# Side-chain replacements in a minibinder for lachrymatory-factor synthase

The chosen site on lachrymatory-factor synthase from *Aristolochia fimbriata* poses a mixed chemical problem. It comprises a strand with exposed backbone hydrogen-bonding groups, a helix bearing both charged and nonpolar side chains, and a proline-rich loop. A 73-residue minibinder must complement these surfaces together.

Target sequence: MATEEKWQGKASAKVPGVSPEKVWAVLEDYGNVHKYLPSLDATALDFGEPGKLGCVRVCSGPPLPGAQDRAFTHEKLVVYDPANRTLSYEVTENNIGFKDFVATHKVVAEEDGSSSIEWSFVTPPMDSPFWSVEKIMGYIGYSVNHMAQTIAKESYEKITEINF

Starting binder: SKKEKLLKQMKYYINQLLPQLEFLLGGGNDNVTFELVNDDGSSEDIKKIIISYIIEDMIDLIKYYKEQLKSLQ

Predicted structure:
Amino acid sequence: MATEEKWQGKASAKVPGVSPEKVWAVLEDYGNVHKYLPSLDATALDFGEPGKLGCVRVCSGPPLPGAQDRAFTHEKLVVYDPANRTLSYEVTENNIGFKDFVATHKVVAEEDGSSSIEWSFVTPPMDSPFWSVEKIMGYIGYSVNHMAQTIAKESYEKITEINF
Amino acid sequence: SKKEKLLKQMKYYINQLLPQLEFLLGGGNDNVTFELVNDDGSSEDIKKIIISYIIEDMIDLIKYYKEQLKSLQ
């Protein structure tokens, strides 16, 4: 009768000195997310193509603490809205304990011409020895900041490679 | 070897957690704003909870690999 309570949260990180268009170009390059996340060492497109609903990327990395097998997620693109610099994916097959987990990445323009990245999620509550809403918040907060810092560093390095 | 694999995994996780912990305990954590639905806590209060969880994860990680390494001959 009552609707199931869901875990929902958001972490936002500033990307200093990088325009929304440049940040979005990184995020919409769906098969390369591992370059910007410390928890991943590989991404492979399994189905479809970036920017098309139903595109699936397989992200993988070392085991979670306590696990023996490498971690993996299949991430199906379920929202692609480039006009608002927004995409969402559903985690389908995975071995990290996620069920019906949906993440959204959005690039927000800042007044000074720079950007922020918003990483939000919604999931049913989990019965997990590892995950809690707070652990998910910690993961996305650390991860979105790492993503923001890596993008900012790459943008700065490209500027310094231009002969001035 | 099993021992080399375990040590490589432990090093990987420590290298992931140390920058995160430095970020959360140093001055860099003001670059991130946290919001949690159905929680009236400020971003600062949510950050403190997250810091506690990261510290607990690091302690658990160290204990886990310590036990795994002890079980090898």
């Amino acid at each position: 009768m009552a609707t199931e309570e869901k875990w929902q949260g958001k972490a936002s990180a500033k990307v200093p000195g990088v325009s929304p268009e440049k940040v979005w170009a990184v995020l919409e390059d769906y098969g390369n997310v591992h370059k910007y996340l410390p928890s991943l060492d590989a991404t492979a497109l399994d189905f479809g193509e970036p920017g098309k609903l139903g595109c699936v990327r397989v992200c993988s990395g070392p085991p979670l603490p306590g696990a023996q097998d490498r971690a993996f997620t299949h991430e199906k693109l379920v929202v692609y809205d480039p006009a608002n610099r927004t995409l969402s994916y559903e985690v389908t097959e995975n071995n990290i304990g996620f069920k019906d987990f949906v993440a959204t990445h959005k690039v927000v323009a800042e007044e000074d011409g720079s950007s922020s990245i918003e990483w939000s999620f919604v999931t049913p509550p989990m019965d997990s020895p590892f995950w809690s809403v707070e652990k998910i918040m910690g993961y996305i907060g650390y991860s979105v900041n790492h993503m923001a810092q890596t993008i900012a560093k790459e943008s700065y390095e490209k500027i310094t490679e231009i002969n001035f | 070897s099993k021992k080399e694999k375990l040590l490589k995994q432990m090093k990987y996780y420590i290298n992931q957690l140390l920058p995160q912990l430095e970020f959360l305990l140093g001055g860099g954590n003001d670059n991130v704003t946290f919001e949690l639905v159905n929680d009236d806590g400020s971003s600062e209060d949510i950050k403190k909870i997250i810091i506690s969880y990261i510290i607990e994860d690091m302690i658990d990680l160290i204990k886990y690999y310590k036990e795994q390494l002890k079980s090898l001959q």

Nothing here is assayed: all structures and effects on binding are model predictions. Each variant is built on, and compared with, the best design so far, called the incumbent. Replacements always refer to the binder.

## 1. L36I and D57S

L36I with D57S is evaluated for its effect on binding, and the prediction is unfavorable. On the binder's strand, isoleucine keeps leucine's contact with target M137. In the second helix, serine cannot reproduce the salt bridge from D57 to target K135, and the pose shifts. The lost charge pair is a plausible cause, although neither replacement is isolated. The starting design remains the incumbent.

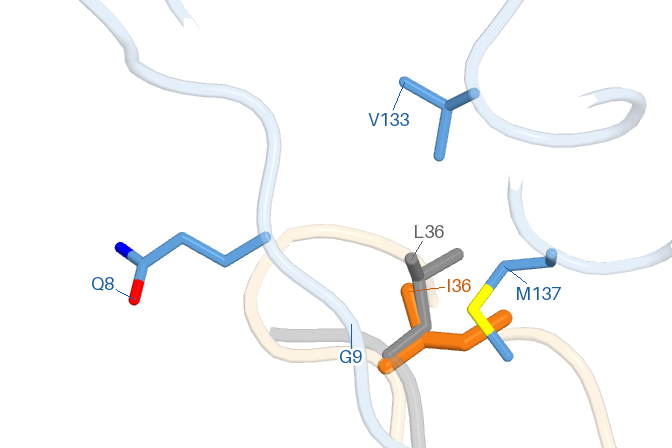
L36I beside target V133 and M137, with the old side chain gray, the new one orange and target residues blue. In every panel, a dashed line is a polar contact in that particular model; the text goes by what most predictions agree on, which may be fewer bonds.

## 2. Y13K, Q16N and F34R

In silico, the affinity of the Y13K, Q16N and F34R variant declines sharply, and no reliable pose emerges. In the incumbent's first helix, Y13 lies against target P63, L64 and P65, while Q16 only grazes target P38. F34, on the strand, rests on target A11, M137 and G141. Arginine probably suits that nonpolar patch poorly, but the blame cannot be apportioned. All three replacements are discarded.

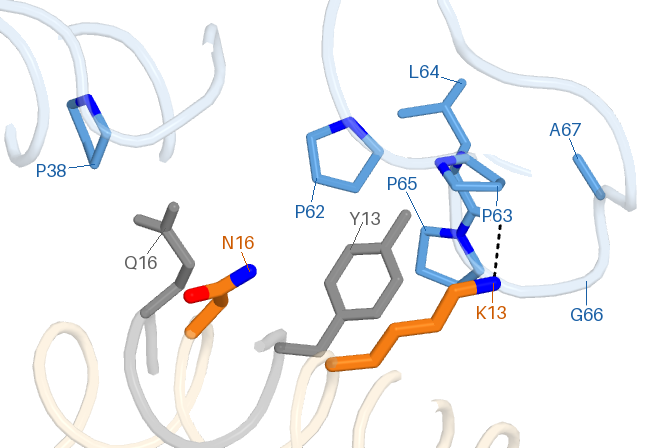
Y13K and Q16N near target P38 and the loop from P62 to A67.

## 3. V32T

The V32T variant is predicted to bind the target less well and is set aside. Valine at this strand position contacts target A13 and N145. Threonine, similar in shape but polar, hydrogen-bonds to N145 and gives up A13, while binder F34 loses target A11. The new bond apparently does not repay the lost nonpolar packing.

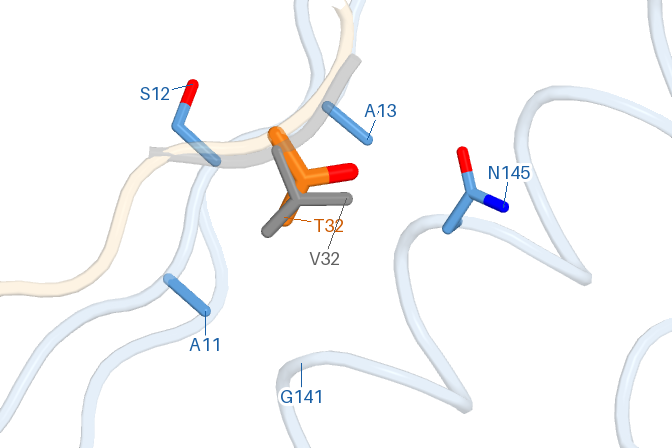
V32T among target A11, A13 and N145.

## 4. F23L and Y64W

Judged against the incumbent, the F23L and Y64W variant has a looser modelled hold. Leucine in the first helix preserves the contact with target N145, and tryptophan in the second merely brushes target G66, where tyrosine had no stable partner. Binder I46 gains target M137, but L36 loses it and F34 loses target A11. The cost may lie in this indirect disturbance of the strand. Neither replacement is kept.

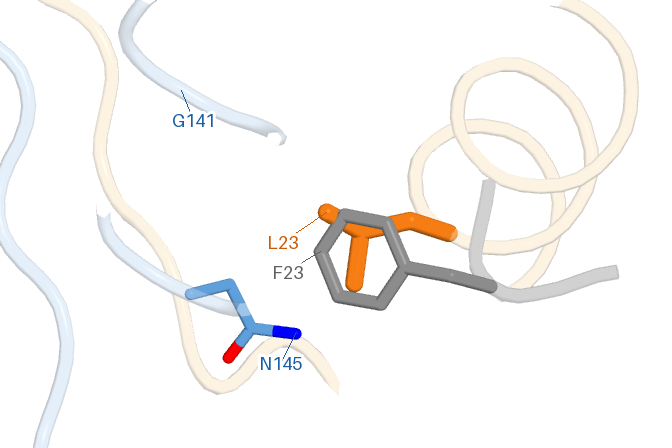
F23L beside target G141 and N145.

## 5. Q16K, V32A and I49V

The predicted effect of Q16K, V32A and I49V is weaker binding. Lysine 16 stays peripheral, near target S39, and valine 49 in the second helix still meets target E134. Alanine 32 retains target A13 but no longer reaches N145. Despite gains elsewhere, binder E35 loses its salt bridge to target K10, and F34 and L36 each shed a contact. The smaller side chains at 32 and 49 may support the interface less well, and the incumbent stands.

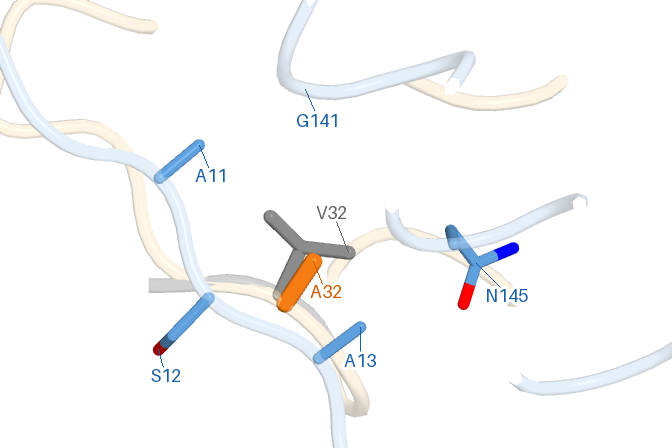
V32A among target A11, A13 and N145.

## 6. Y13N, E35D and I50W

Y13N, E35D and I50W together appear detrimental to predicted binding and are not adopted. Asparagine 13 only skims target P63, in place of tyrosine's broad contact with the loop. On the strand, the shorter aspartate 35 keeps backbone pairing with target K10 but loses the salt bridge. Tryptophan 50, in the second helix, retains target M137 and G138 and adds a hydrogen bond to the E134 backbone. Any of the three could account for the decline.

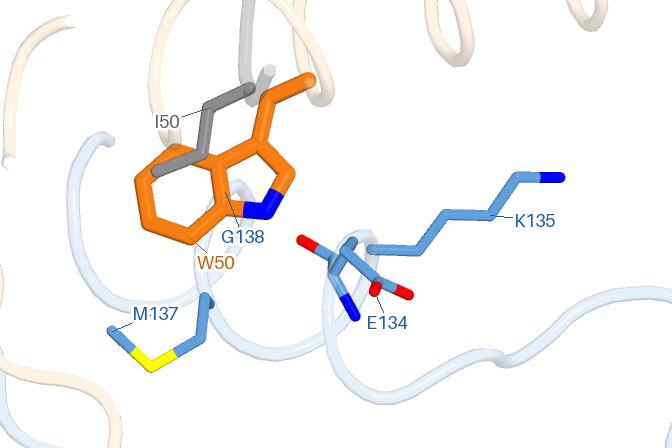
I50W against target E134, M137 and G138.

## 7. Y13R

When Y13R is evaluated, the computed verdict is neutral. Arginine exchanges tyrosine's packing for hydrogen bonds to the backbone of target L64 and A67, while binder L17 gains target P65. The loop thus seems to accept a polar partner about as readily as an aromatic one. The incumbent is unchanged.

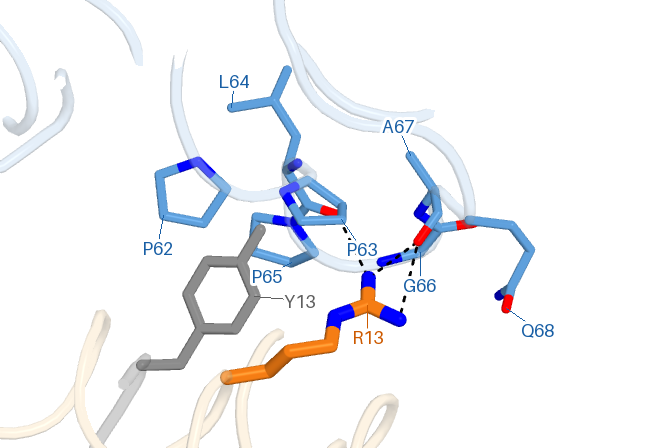
Y13R beside the target loop containing L64, P65 and A67.

## 8. Q20A, N31D and E35R

In silico, Q20A, N31D and E35R reduce affinity severely, leaving no trustworthy pose. In the incumbent, Q20 of the first helix lies against target Y142, and loop residue N31 hydrogen-bonds to target N145 and the K14 backbone. Alanine removes most of the former side chain, and aspartate lacks the latter's amide donor. Arginine 35 would also set a positive charge beside target K10. Each is a credible liability, and none is retained.

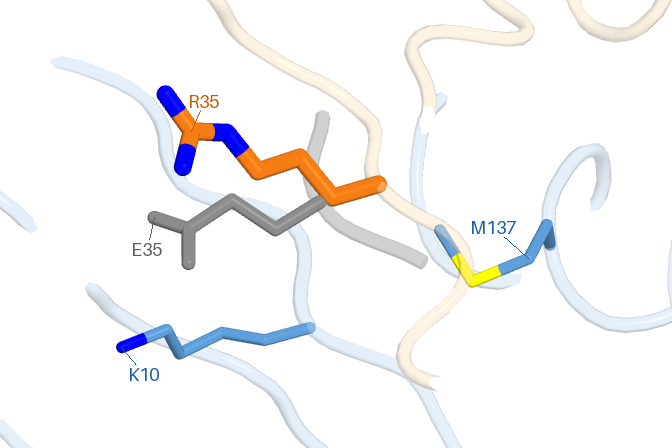
E35R near target K10 and M137.

## 9. Q20T

The Q20T variant is expected to bind far worse and is rejected. This single replacement is enough to leave the complex without a dependable pose. Threonine is shorter than glutamine and its branching is unfavorable in helices, so it may fail to maintain the contact with target Y142.

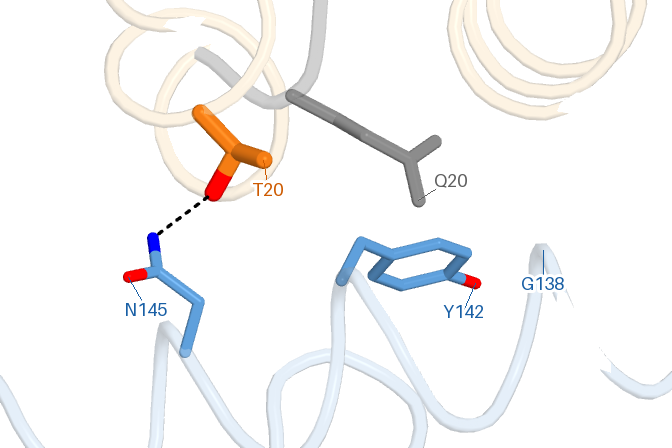
Q20T near target G138, Y142 and N145.

## 10. L17N and L36I

Relative to the incumbent, the L17N and L36I variant has a looser predicted hold. Neither leucine nor asparagine at position 17 engages the target steadily. Isoleucine 36 adds target V133 to M137, while binder F34 loses target A11. These contacts explain little, though asparagine might destabilize the first helix. The pair is dropped.

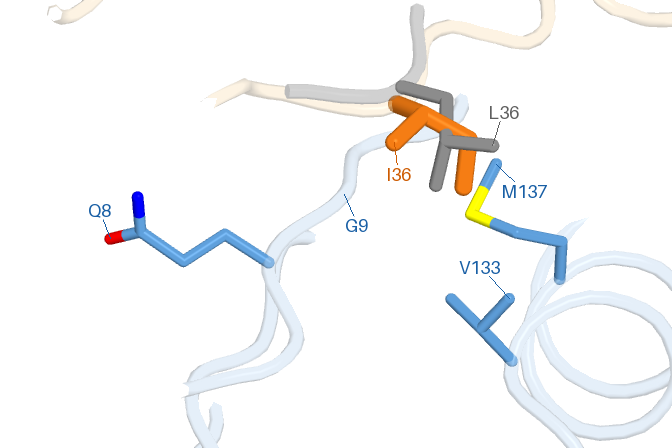
L36I beside target V133 and M137.

## 11. Q9Y, Q20R and F23E

The computed effect of Q9Y, Q20R and F23E is much weaker binding, with no credible pose. All lie in the first helix, where Q9 has no stable target contact. The other two put charges where neutral side chains met target Y142 and N145. The result is consistent with a need for glutamine at position 20, without isolating it. The starting design remains the incumbent.

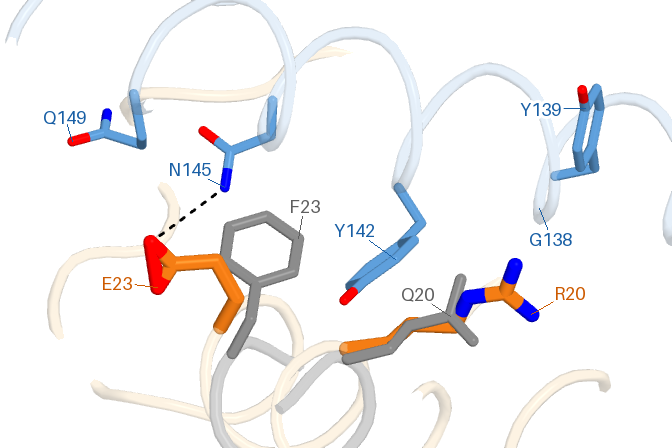
Q20R and F23E near target Y142, N145 and Q149.

## 12. Y13N

Y13N alone appears beneficial to predicted binding, and this variant becomes the incumbent. Asparagine gives up target P63 and L64, keeps P65 and hydrogen-bonds to the backbone of G66. A compact amide may fit this loop more closely than tyrosine or arginine. The decline in variant 6 therefore probably arose from the accompanying replacements or from the combination.

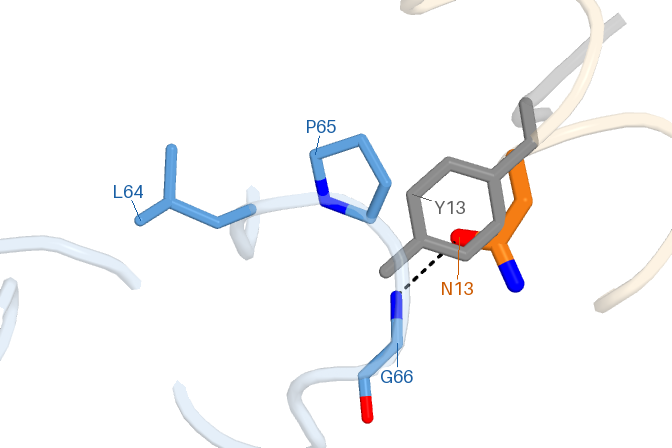
Y13N beside target L64, P65 and G66, with the old binder laid onto the new pose.

## 13. G28E

G28E is evaluated next, and the prediction is strongly unfavorable. Glycine, in the loop preceding the strand, only grazes target N145, and glutamate adds little beyond a slight approach to Q149. Meanwhile binder F34, L36 and I50 lose target A11, M137 and G138, respectively. Glycine may permit a backbone turn that seats these more distant residues, and it stays in place.

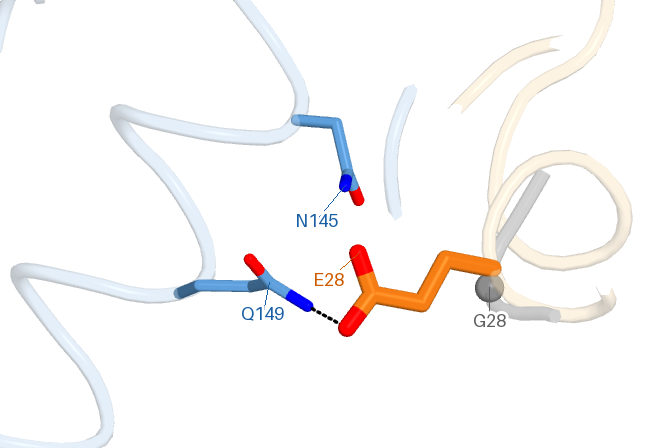
G28E near target N145 and Q149.

## 14. Y53R, E56K and L61V

In silico, affinity improves with Y53R, E56K and L61V, and all three second-helix replacements are carried forward. In the incumbent, Y53 rests against target S132 and E134. Arginine hydrogen-bonds to S132, forms a salt bridge with E134 and also contacts K135. Positions 56 and 61 have no stable target contacts before or after. The new charge pair is an attractive explanation, but its contribution is not separated from the others.

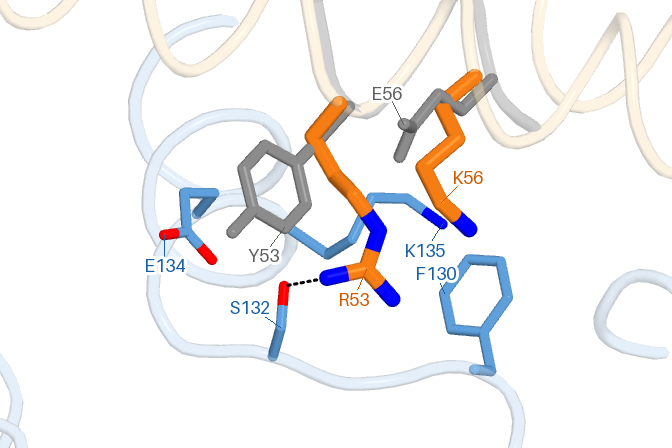
Y53R and E56K near target S132, E134 and K135.

## 15. L36I and V37K

The L36I and V37K variant is predicted to bind better and becomes the incumbent. Isoleucine again extends its nonpolar contact from target M137 to V133. Lysine, just beyond the strand, preserves valine's packing and backbone pairing with target Q8. Because L36I also occurs in two variants predicted to bind less well, the gain may depend on V37K or on the replacements adopted since.

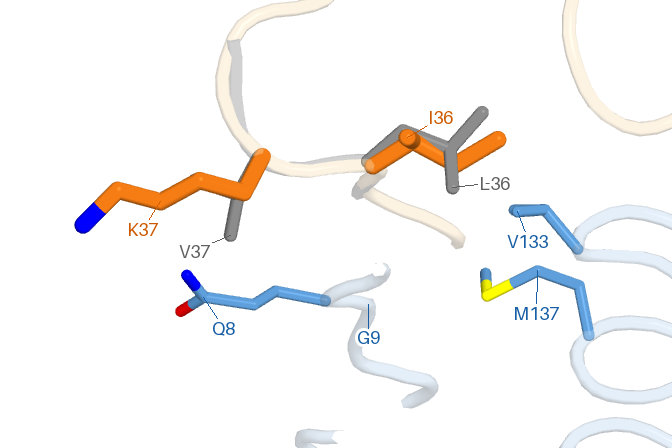
L36I and V37K near target Q8, V133 and M137.

## 16. K3V, P19A and E67S

Judged against the incumbent, the K3V, P19A and E67S variant has a looser computed hold. Binder positions 3 and 67 remain without stable target contacts, and alanine 19 meets target Y142 as proline did. However, binder Y12 and N13 lose their hydrogen bonds to the backbone of target P63 and G66. Removing proline may reshape the first helix enough to displace them. These replacements are not kept.

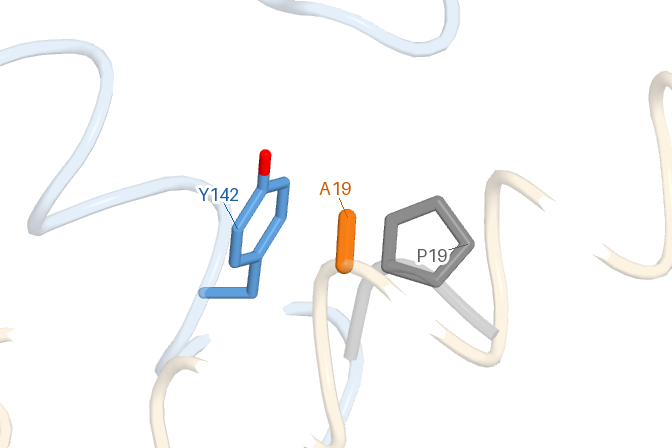
P19A beside target Y142.

## The resulting design and the requirements of the site

The best design is variant 15, which carries Y13N, L36I, V37K, Y53R, E56K and L61V. Its interface is modelled with confidence, and its predicted binding is far better than that of the starting design.

Final binder: SKKEKLLKQMKYNINQLLPQLEFLLGGGNDNVTFEIKNDDGSSEDIKKIIISRIIKDMIDVIKYYKEQLKSLQ

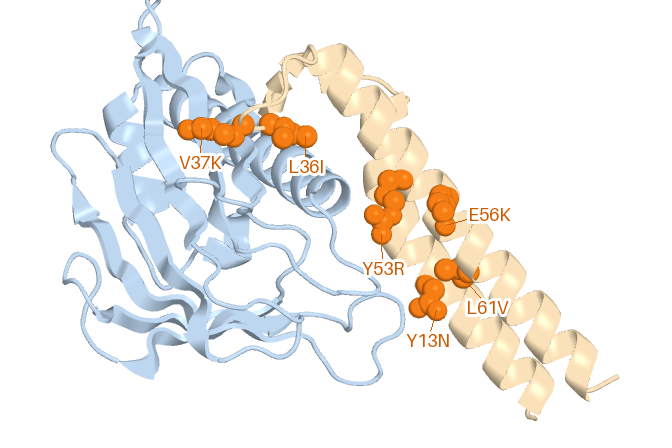
The whole final complex, with the target pale blue, the binder pale orange and side chains that differ from the start as orange spheres.

The predictions favor a binder whose residues 31, 33, 35 and 37 pair through the backbone with target K14, S12, K10 and Q8. Nonpolar side chains at 32, 34, 36 and 50 complete this core, with the last three gathered around target M137. Charges are best placed opposite their complements: binder E35 by target K10, R53 by E134 and D57 by K135, although these pairs are only examined in combination with other changes.

In the first helix, the predictions favor glutamine at 20, which contacts target Y142 and, in the final model, hydrogen-bonds to the Y139 backbone. They also favor asparagine at 13, facing the target's proline-rich loop, and glycine at binder loop position 28. The clearest replacements to avoid are Q20T, G28E and V32T, each unfavorable alone. Evidence from combined replacements also advises against placing charges at 23 or 34, removing P19 or shortening the acidic side chains that reach the target's lysines.